# Designing a minibinder for a Sporomusa ATP-binding protein, edit by edit

The target is an ATP-binding protein from the bacterium Sporomusa, and the stretch used here may be only one domain of it. The binder is a 68-residue minibinder. Nothing described below was made or tested in a laboratory: the structures and the effects on binding are all computed predictions.

Target sequence: MSGLFHQGAKLQTFITRFKIYDKEQIPAFREQVRGVLGESDAGLLYVGFNEALNNAIAHSQALNNPVQPILVKLVIIKGKIIIIRIKNQQGGFSGNQLLTAIRTIRGDPFETVVDKESQRGLMLIDAIFDKVCYSRNGREIMMVKRLREKAG

Starting binder sequence: PTRLRLSPEGLKIAQNIADSWGKDEDVKPEDAEISIDGDILTAQNDFLAMRIYFVTELLFGDAKILPN

In silico complex, binder last:
């Protein structure tokens, strides 16, 4: 597990941070994240994470020949809430507007979307996570999932 | 700035969430600022506000983003 641990005294918070500078780091990084997410939500959290990471990688490549560091932060609160943040260093995209469109459903969403891959990926992310939003400049996505526990 | 109405339990942890946010190397101190007045939390950074909203709504329910 690479990254910086931060123990939150009042919330039992675990924090892991990664910086991804080049594509050769990605397979090992995915494996580390798989270790953190495990089989959470029957493996869907890892699937959703990879979809968001793939979007970030694709966006980084489209805007810059050298790979810019992609920042990834995973936060687990009280073993109940998983927060995943993925940030590009450049670019930006109107992700909140696309999220609104996906959630509202406008006629034929697949035929009206100029960037089908971005819409398809974000639809999957929004279906997997409980809460999803972008930063104002569109460079960072935040995805949050409450893990279901069987209460005694 | 973003204003939230939070449950009592949400208010209890909101400062901890903001403090954890403010420890990030790339977060300016002003971007981690919150103020609490009664059941209303105001956060200067909208993304921090959304984190607080998401966490408190999922844990406790009844969190609301207030209109401007």
């Amino acid at each position: 597990m690479s990254g910086l641990f931060h123990q939150g005294a009042k919330l039992q918070t675990f924090i892991t941070r990664f910086k991804i500078y080049d594509k050769e780091q990605i397979p090992a990084f995915r494996e580390q994240v798989r270790g953190v997410l495990g089989e959470s939500d029957a493996g869907l959290l890892y699937v959703g994470f990879n979809e968001a990471l793939n979007n970030a990688i694709a966006h980084s490549q489209a805007l810059n020949n050298p790979v810019q560091p992609i920042l990834v932060k995973l936060v687990i609160i009280k073993g109940k809430i998983i927060i995943i943040r993925i940030k590009n260093q450049q670019g930006g995209f109107s992700g909140n507007q696309l999220l609104t469109a996906i959630r509202t459903i406008r006629g034929d969403p697949f035929e009206t979307v100029v960037d089908k891959e971005s819409q398809r990926g974000l639809m999957l992310i929004d279906a997997i996570f409980d809460k999803v939003c972008y930063s104002r400049n569109g460079r960072e996505i935040m995805m949050v999932k409450r893990l279901r526990e069987k209460a005694g | 700035p973003t204003r939230l109405r939070l449950s009592p339990e949400g208010l209890k942890i909101a400062q901890n969430i903001a403090d954890s946010w403010g420890k990030d190397e790339d977060v300016k101190p002003e971007d981690a600022e919150i103020s609490i007045d009664g059941d209303i939390l105001t956060a200067q950074n909208d993304f921090l506000a959304m984190r607080i909203y998401f966490v408190t709504e999922l844990l406790f329910g009844d969190a609301k983003i207030l209109p401007n």

The site is mostly a face of neighboring strands on the target. Much of it is positively charged, with Arg17, Lys19, Lys73, Arg85, Lys87, Lys131 and Arg146 all within reach. Between these lie greasier residues: Ile77, Ile81, Ile83, Cys133, Met142 and Val144. The binder meets this face with two helices and the loop that follows the first. In the starting model, Phe47, Phe54 and Leu58 of helix 2 cover the greasy ground, while Asp24 and Asp26 in the loop pair with target lysines and Arg85.

Each mutant below was built on the current lead, meaning the best design up to that point, and compared with it.

## 1. N16H/M50Q

These edits fell on helix 1 (Asn16) and helix 2 (Met50) of the binder. N16H/M50Q against the target: no effect predicted. Asn16 had rested on the target's Leu11, and His16 did the same. Met50 had packed against the target's Cys133, whereas Gln50 only grazed Cys133 and Met142. A polar side chain is a weaker partner for that greasy spot, but the loss was probably too small to matter. The starting design remained the lead.

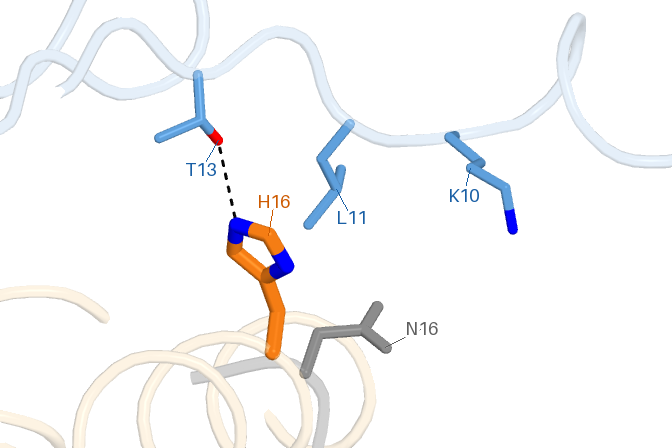
Close-up of N16H, with the old side chain in gray, the new one in orange and the target's Lys10, Leu11 and Thr13 in blue. These views use one predicted model apiece and draw its polar contacts as dashes; some don't hold up in repeat predictions, and the text doesn't count them.

## 2. E25D

Residue 25 sits in the binder's loop after helix 1. The complex formed by the target and the binder bearing E25D was likely tighter than with the current lead. Glu25 had made no lasting contact, while Asp25 formed a salt bridge with the target's Lys19. Both side chains carry a negative charge, so the shorter one probably just fitted this spot better. The mutant became the lead, and Asp25 was carried forward.

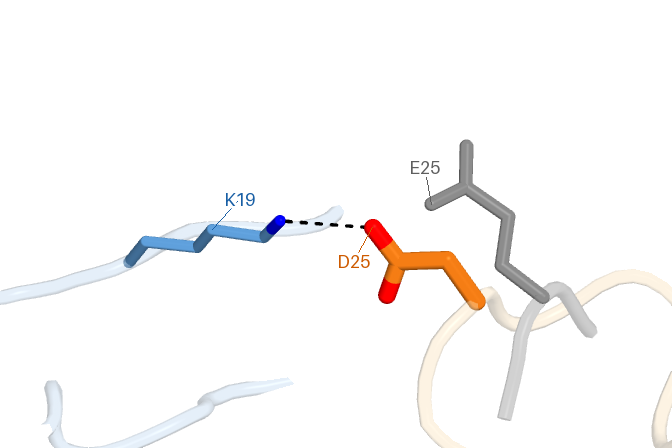
Close-up of E25D beside the target's Lys19.

## 3. N16L

This edit returned to helix 1, replacing polar Asn16 with greasy Leu. In the model, N16L rendered the binder far less sticky toward the target. Asn16 had only brushed the target's Leu11, and Leu16 settled against Thr13 instead. Elsewhere, Ile13 let go of Leu11, and two salt bridges disappeared: Asp26 with Lys73, and Glu57 with Lys131. Those lost charge pairs may account for much of the drop. The lead kept Asn16.

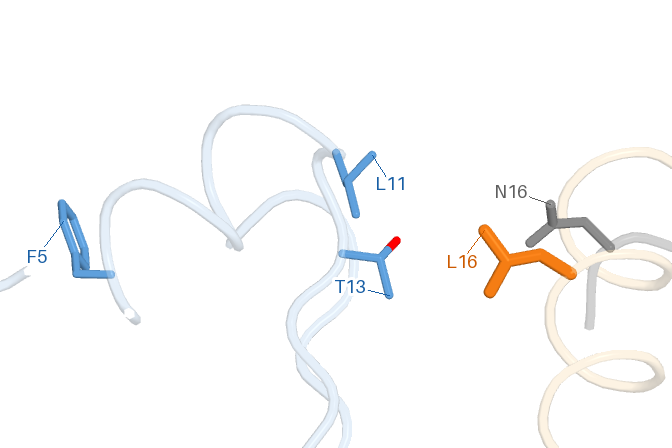
Close-up of N16L near the target's Phe5, Leu11 and Thr13.

## 4. N16L/L41V

Here the same helix 1 edit was joined by L41V, on a binder strand where Leu41 had no steady contact with the target. Variant N16L/L41V was predicted to behave as a badly compromised binder. The model gave no trustworthy placement for it, so its contacts cannot be read. N16L alone had already been predicted to do great harm, which leaves the share of L41V unknown. The lead was unchanged.

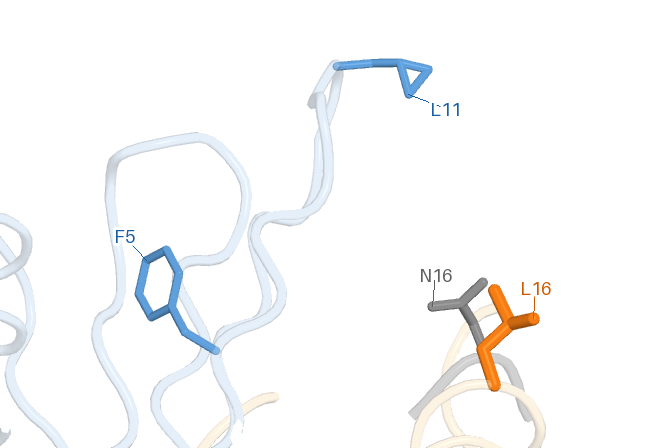
Close-up of N16L near the target's Phe5 and Leu11.

## 5. S20A

Ser20 lies near the end of helix 1, where it lightly touched the target's Ile15 and Arg17. S20A in the binder: likely a far poorer binder than the current lead. The edit removes a small polar hydroxyl and leaves a smaller, nonpolar side chain. So slight a contact does not explain so large a fall, and the mutant's own placement was too uncertain to help. Ser20 stayed in the lead.

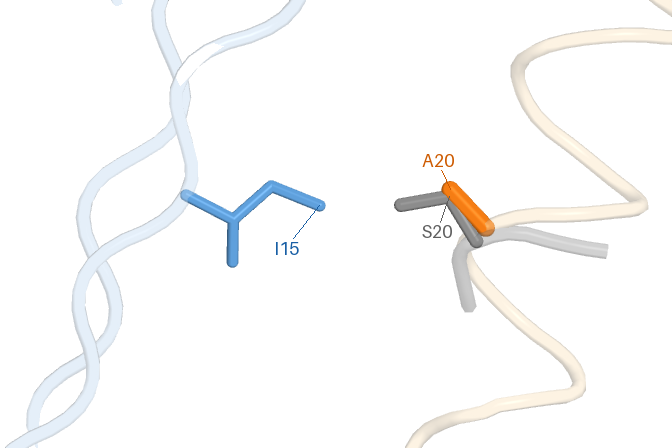
Close-up of S20A near the target's Ile15.

## 6. D19L/D25E

D19L replaced a charged helix 1 residue that had no steady contact with the target, while D25E restored the loop's original Glu. Together, D19L/D25E was predicted to make binding much weaker. Glu25 kept the salt bridge with the target's Lys19, and Leu19 still touched nothing steadily. The one listed loss was Ile13's packing on Leu11, which hardly seems enough. Since the change from Glu25 to Asp25 had brought a more modest predicted gain, D19L probably added to the damage. Neither edit was kept.

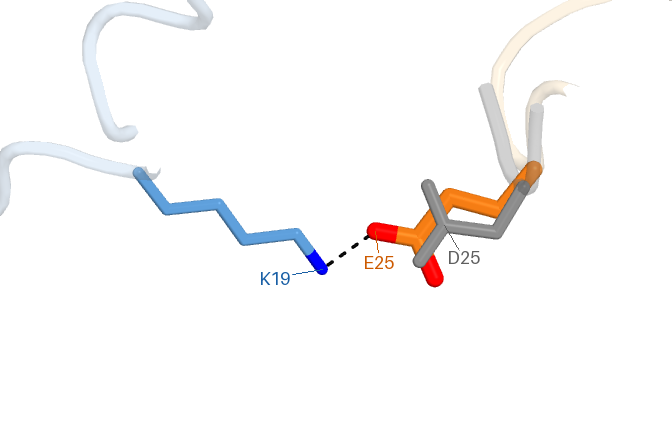
Close-up of D25E beside the target's Lys19.

## 7. F47H/L58R

Both edits struck helix 2. Phe47 packed against the target's Cys133, Tyr134, Ser135, Glu140 and Met142. Leu58 lay against Ile81, Asp130, Lys131, Val144 and Arg146, and its backbone hydrogen-bonded to Arg146. F47H/L58R against the target: strongly unfavorable, by prediction. No reliable pose emerged, so the new contacts are unknown. One plausible problem is that Arg58 brings positive charge to a spot already holding Lys131 and Arg146, but the two edits were not separated. The lead kept Phe47 and Leu58.

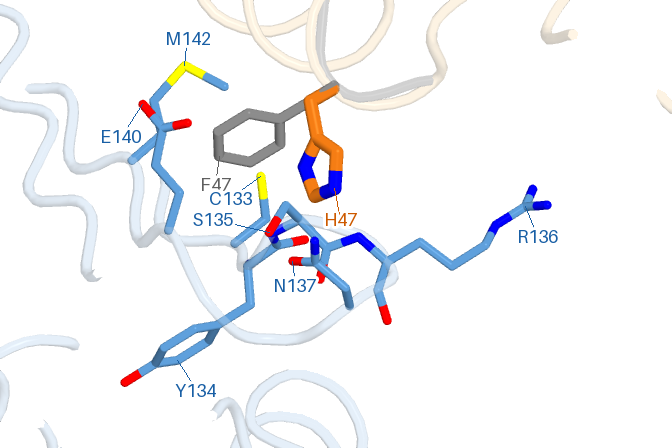
Close-up of F47H, laid onto the earlier design's pose, with the target's Cys133, Tyr134, Ser135, Arg136, Asn137, Glu140 and Met142.

## 8. F47Y/L59F

Helix 2 was edited again, with Phe47 becoming Tyr and Leu59, which packed on the target's Ile81, becoming the bulkier Phe. The complex formed by the target and the binder bearing F47Y/L59F was likely much looser than with the current lead. Again the model could not place the mutant with confidence. Both replacements are still aromatic or greasy, so polarity alone offers no ready explanation, and this pair cannot say which edit was at fault. The lead stood.

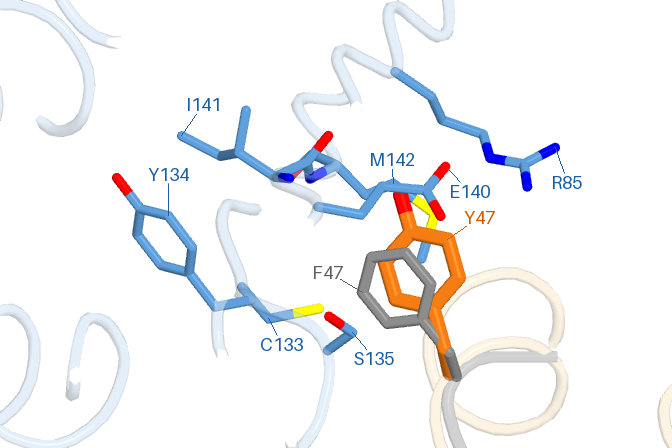
Close-up of F47Y, laid onto the earlier design's pose, with the target's Arg85, Cys133, Tyr134, Ser135, Glu140, Ile141 and Met142.

## 9. S20A/R51E

S20A came back, now paired with R51E on helix 2. In the model, S20A/R51E rendered the binder far stickier toward the target. Arg51 had packed on the target's Ile83 and Met142 while sitting close to Arg85, a like charge. Glu51 kept the packing and formed a salt bridge with Arg85, so a repulsion probably became an attraction. The backbone of Ala20 also hydrogen-bonded to Arg17, and Ile17, Phe54 and Val55 gained greasy contacts, though Glu57 lost its salt bridge with Lys131. S20A alone had been predicted to do harm, so the gain rests on R51E or on the pairing. Both edits were carried forward.

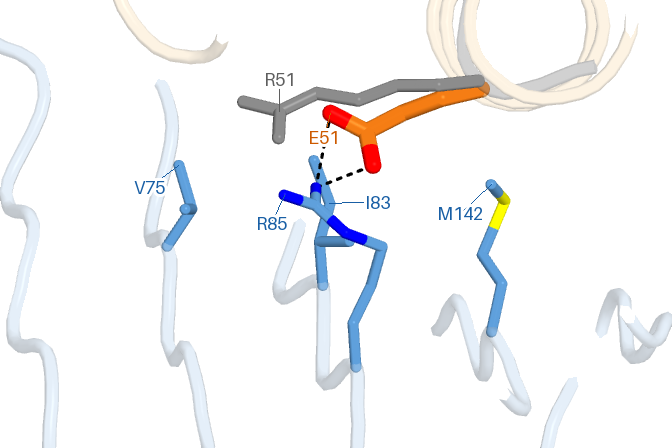
Close-up of R51E near the target's Val75, Ile83, Arg85 and Met142.

## 10. F47L

This edit swapped the aromatic ring at position 47 for a smaller greasy side chain. Variant F47L was predicted to behave as a binder equivalent to the current lead. Leu47 held on to the target's Ser135, Glu140 and Met142 but gave up Cys133 and Tyr134. Met50 picked up Cys133, which may have made up part of the loss. In the loop, Asp26 switched from Lys73 to Lys19, while Asp24 lost Arg85 and Asp25 lost Lys19. Phe47 remained in the lead.

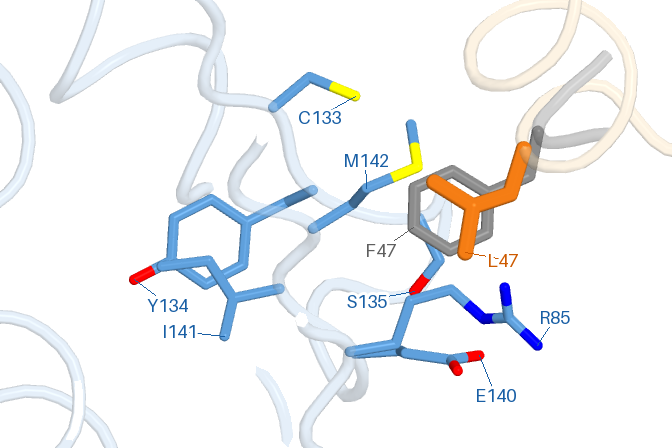
Close-up of F47L near the target's Arg85, Cys133, Tyr134, Ser135, Glu140, Ile141 and Met142.

## 11. F47Y

Here Tyr47 was tried by itself. F47Y in the binder: likely on par with the current lead. Tyr47 kept all five of Phe47's contacts, added packing on the target's Arg85, and hydrogen-bonded through its side chain to the backbone of Glu140. The extra contacts brought no predicted gain, perhaps because Phe already filled the spot well. The result also casts suspicion on L59F in the earlier pair, although the lead had changed in between. Phe47 stayed.

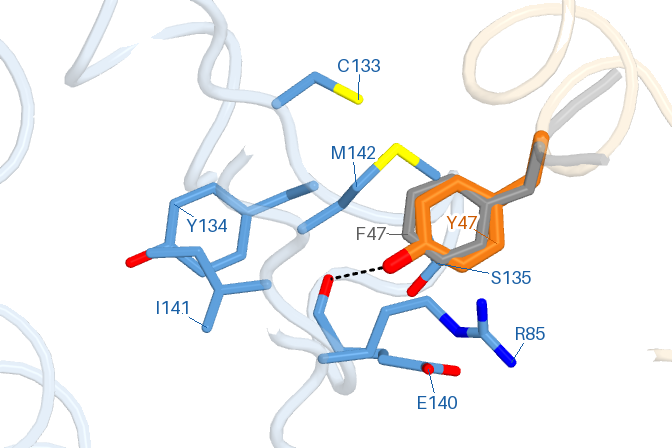
Close-up of F47Y near the target's Arg85, Cys133, Tyr134, Ser135, Glu140, Ile141 and Met142.

## 12. F47M/E51F

Two helix 2 positions changed together, with Met replacing Phe47 and Phe replacing Glu51. F47M/E51F was predicted to make binding weaker. Met47 kept every contact Phe47 had made. Phe51 still packed on the target's Ile83 and Met142, and now on Arg85 too, but an uncharged ring cannot form the salt bridge that Glu51 had with Arg85. That loss is a likely contributor, though the edits were not tested apart. The lead was unchanged.

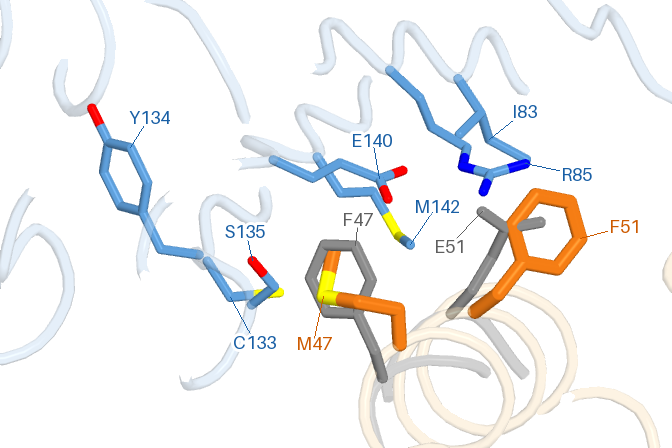
Close-up of F47M and E51F near the target's Ile83, Arg85, Cys133, Tyr134, Ser135, Glu140 and Met142.

## 13. P8K/G22A

Both edits were on helix 1, at positions with no steady contact with the target before or after. P8K/G22A against the target: no effect predicted. The loop's salt bridges did rearrange, with Asp26 trading Lys73 for Lys19, Asp24 losing Arg85 and Asp25 losing Lys19. With so many positive partners nearby, the loop's acids may be able to shift without much cost. The lead kept Pro8 and Gly22.

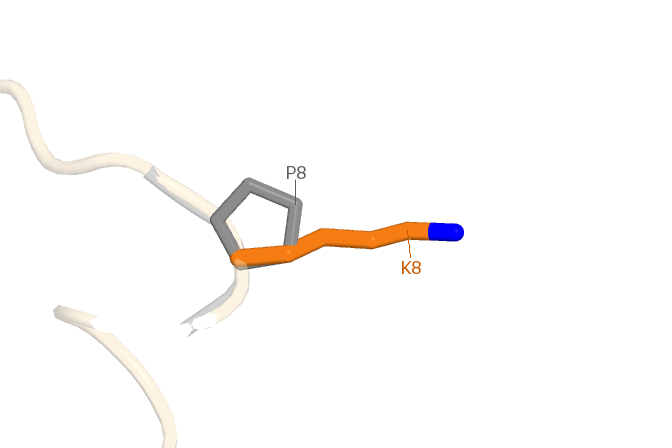
Close-up of P8K, with no target residue close enough to be drawn.

## 14. D24W

Asp24, in the loop, had formed salt bridges with the target's Arg17, Lys73 and Arg85. The complex formed by the target and the binder bearing D24W was likely no different from the current lead. Trp24 gave up all three charge pairs but packed broadly on Ile15, Arg17 and Lys73, while neighboring Asp25 gained a salt bridge with Arg17. The ring's large surface probably offset the lost charge. Asp24 was retained.

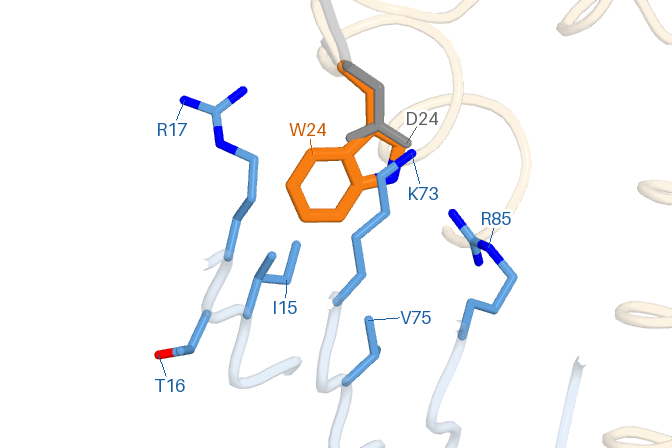
Close-up of D24W near the target's Ile15, Thr16, Arg17, Lys73, Val75 and Arg85.

## 15. V27R

Val27, also in the loop, had only skimmed the target's Lys73. In the model, V27R rendered the binder no more or less sticky toward the target. Arg27 reached Glu140 and formed a salt bridge, but it also sat close to Arg85 and Lys87, which share its charge. The attraction and the repulsion may roughly have canceled. The lead kept Val27.

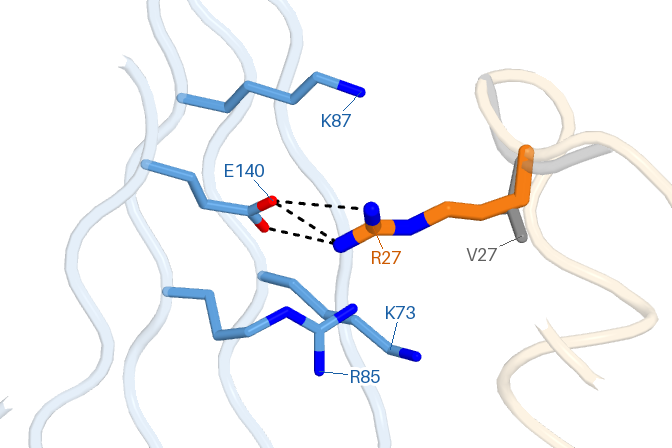
Close-up of V27R near the target's Lys73, Arg85, Lys87 and Glu140.

## 16. K23E/K28P

K23E reversed a charge at the end of helix 1, and K28P changed a loop residue that had no steady contact with the target. Variant K23E/K28P was predicted to behave as a binder equivalent to the current lead. Lys23 had barely met the target's Arg17, and Glu23 came no closer. An opposite charge probably helps little when it does not engage its partner. Neither edit was adopted.

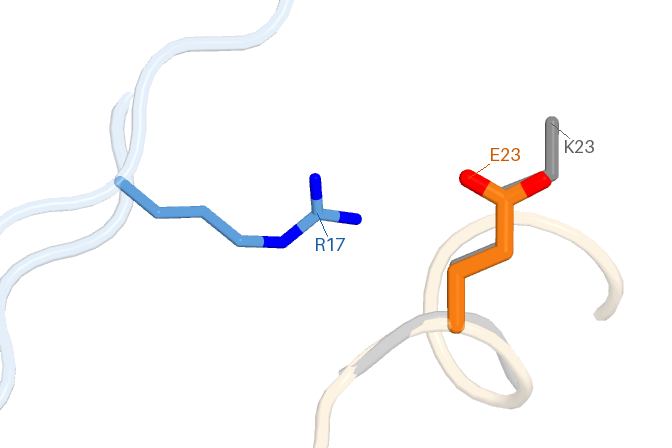
Close-up of K23E near the target's Arg17.

## The final design

The best design was the S20A/R51E mutant, which also carried E25D. It was predicted to bind far better than the starting design.

Final binder sequence: PTRLRLSPEGLKIAQNIADAWGKDDDVKPEDAEISIDGDILTAQNDFLAMEIYFVTELLFGDAKILPN

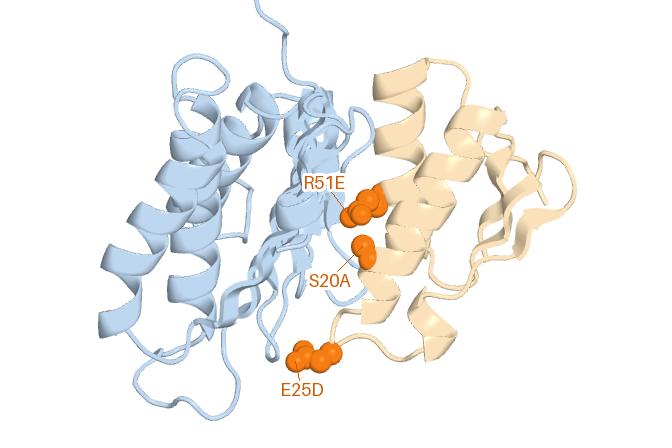
The whole final complex, with the target in pale blue, the binder in pale orange and the side chains that differ from the start as orange spheres.

## What this target wants from a binder

The predictions favor a binder that sets negative charge against the target's basic residues and greasy side chains against the patches between them. Position 51 is the clearest case. Glu suits it, facing Arg85 while resting on Ile83 and Met142, though R51E was never tried without S20A. Asp at position 25 was favored over Glu, and Asp24 and Asp26 add to the negative loop. That loop has some give, since Trp24 was predicted to do as well as Asp24.

On helix 2, position 47 wants a sizable greasy or aromatic side chain: Phe, Tyr and Leu were predicted to be equivalent. Leu58 and Leu59 are best left alone, because the pairs that changed them fared badly, though neither was tested by itself. On helix 1, Leu at position 16 is best avoided, and Ala at position 20 looked safe only alongside Glu51.

More generally, the predictions advise against placing positive charge near the target's arginines and lysines unless, as with Arg27 and Glu140, an acid is there to balance it. They also suggest that edits out of the target's reach, or barely touching it, seldom bring a gain.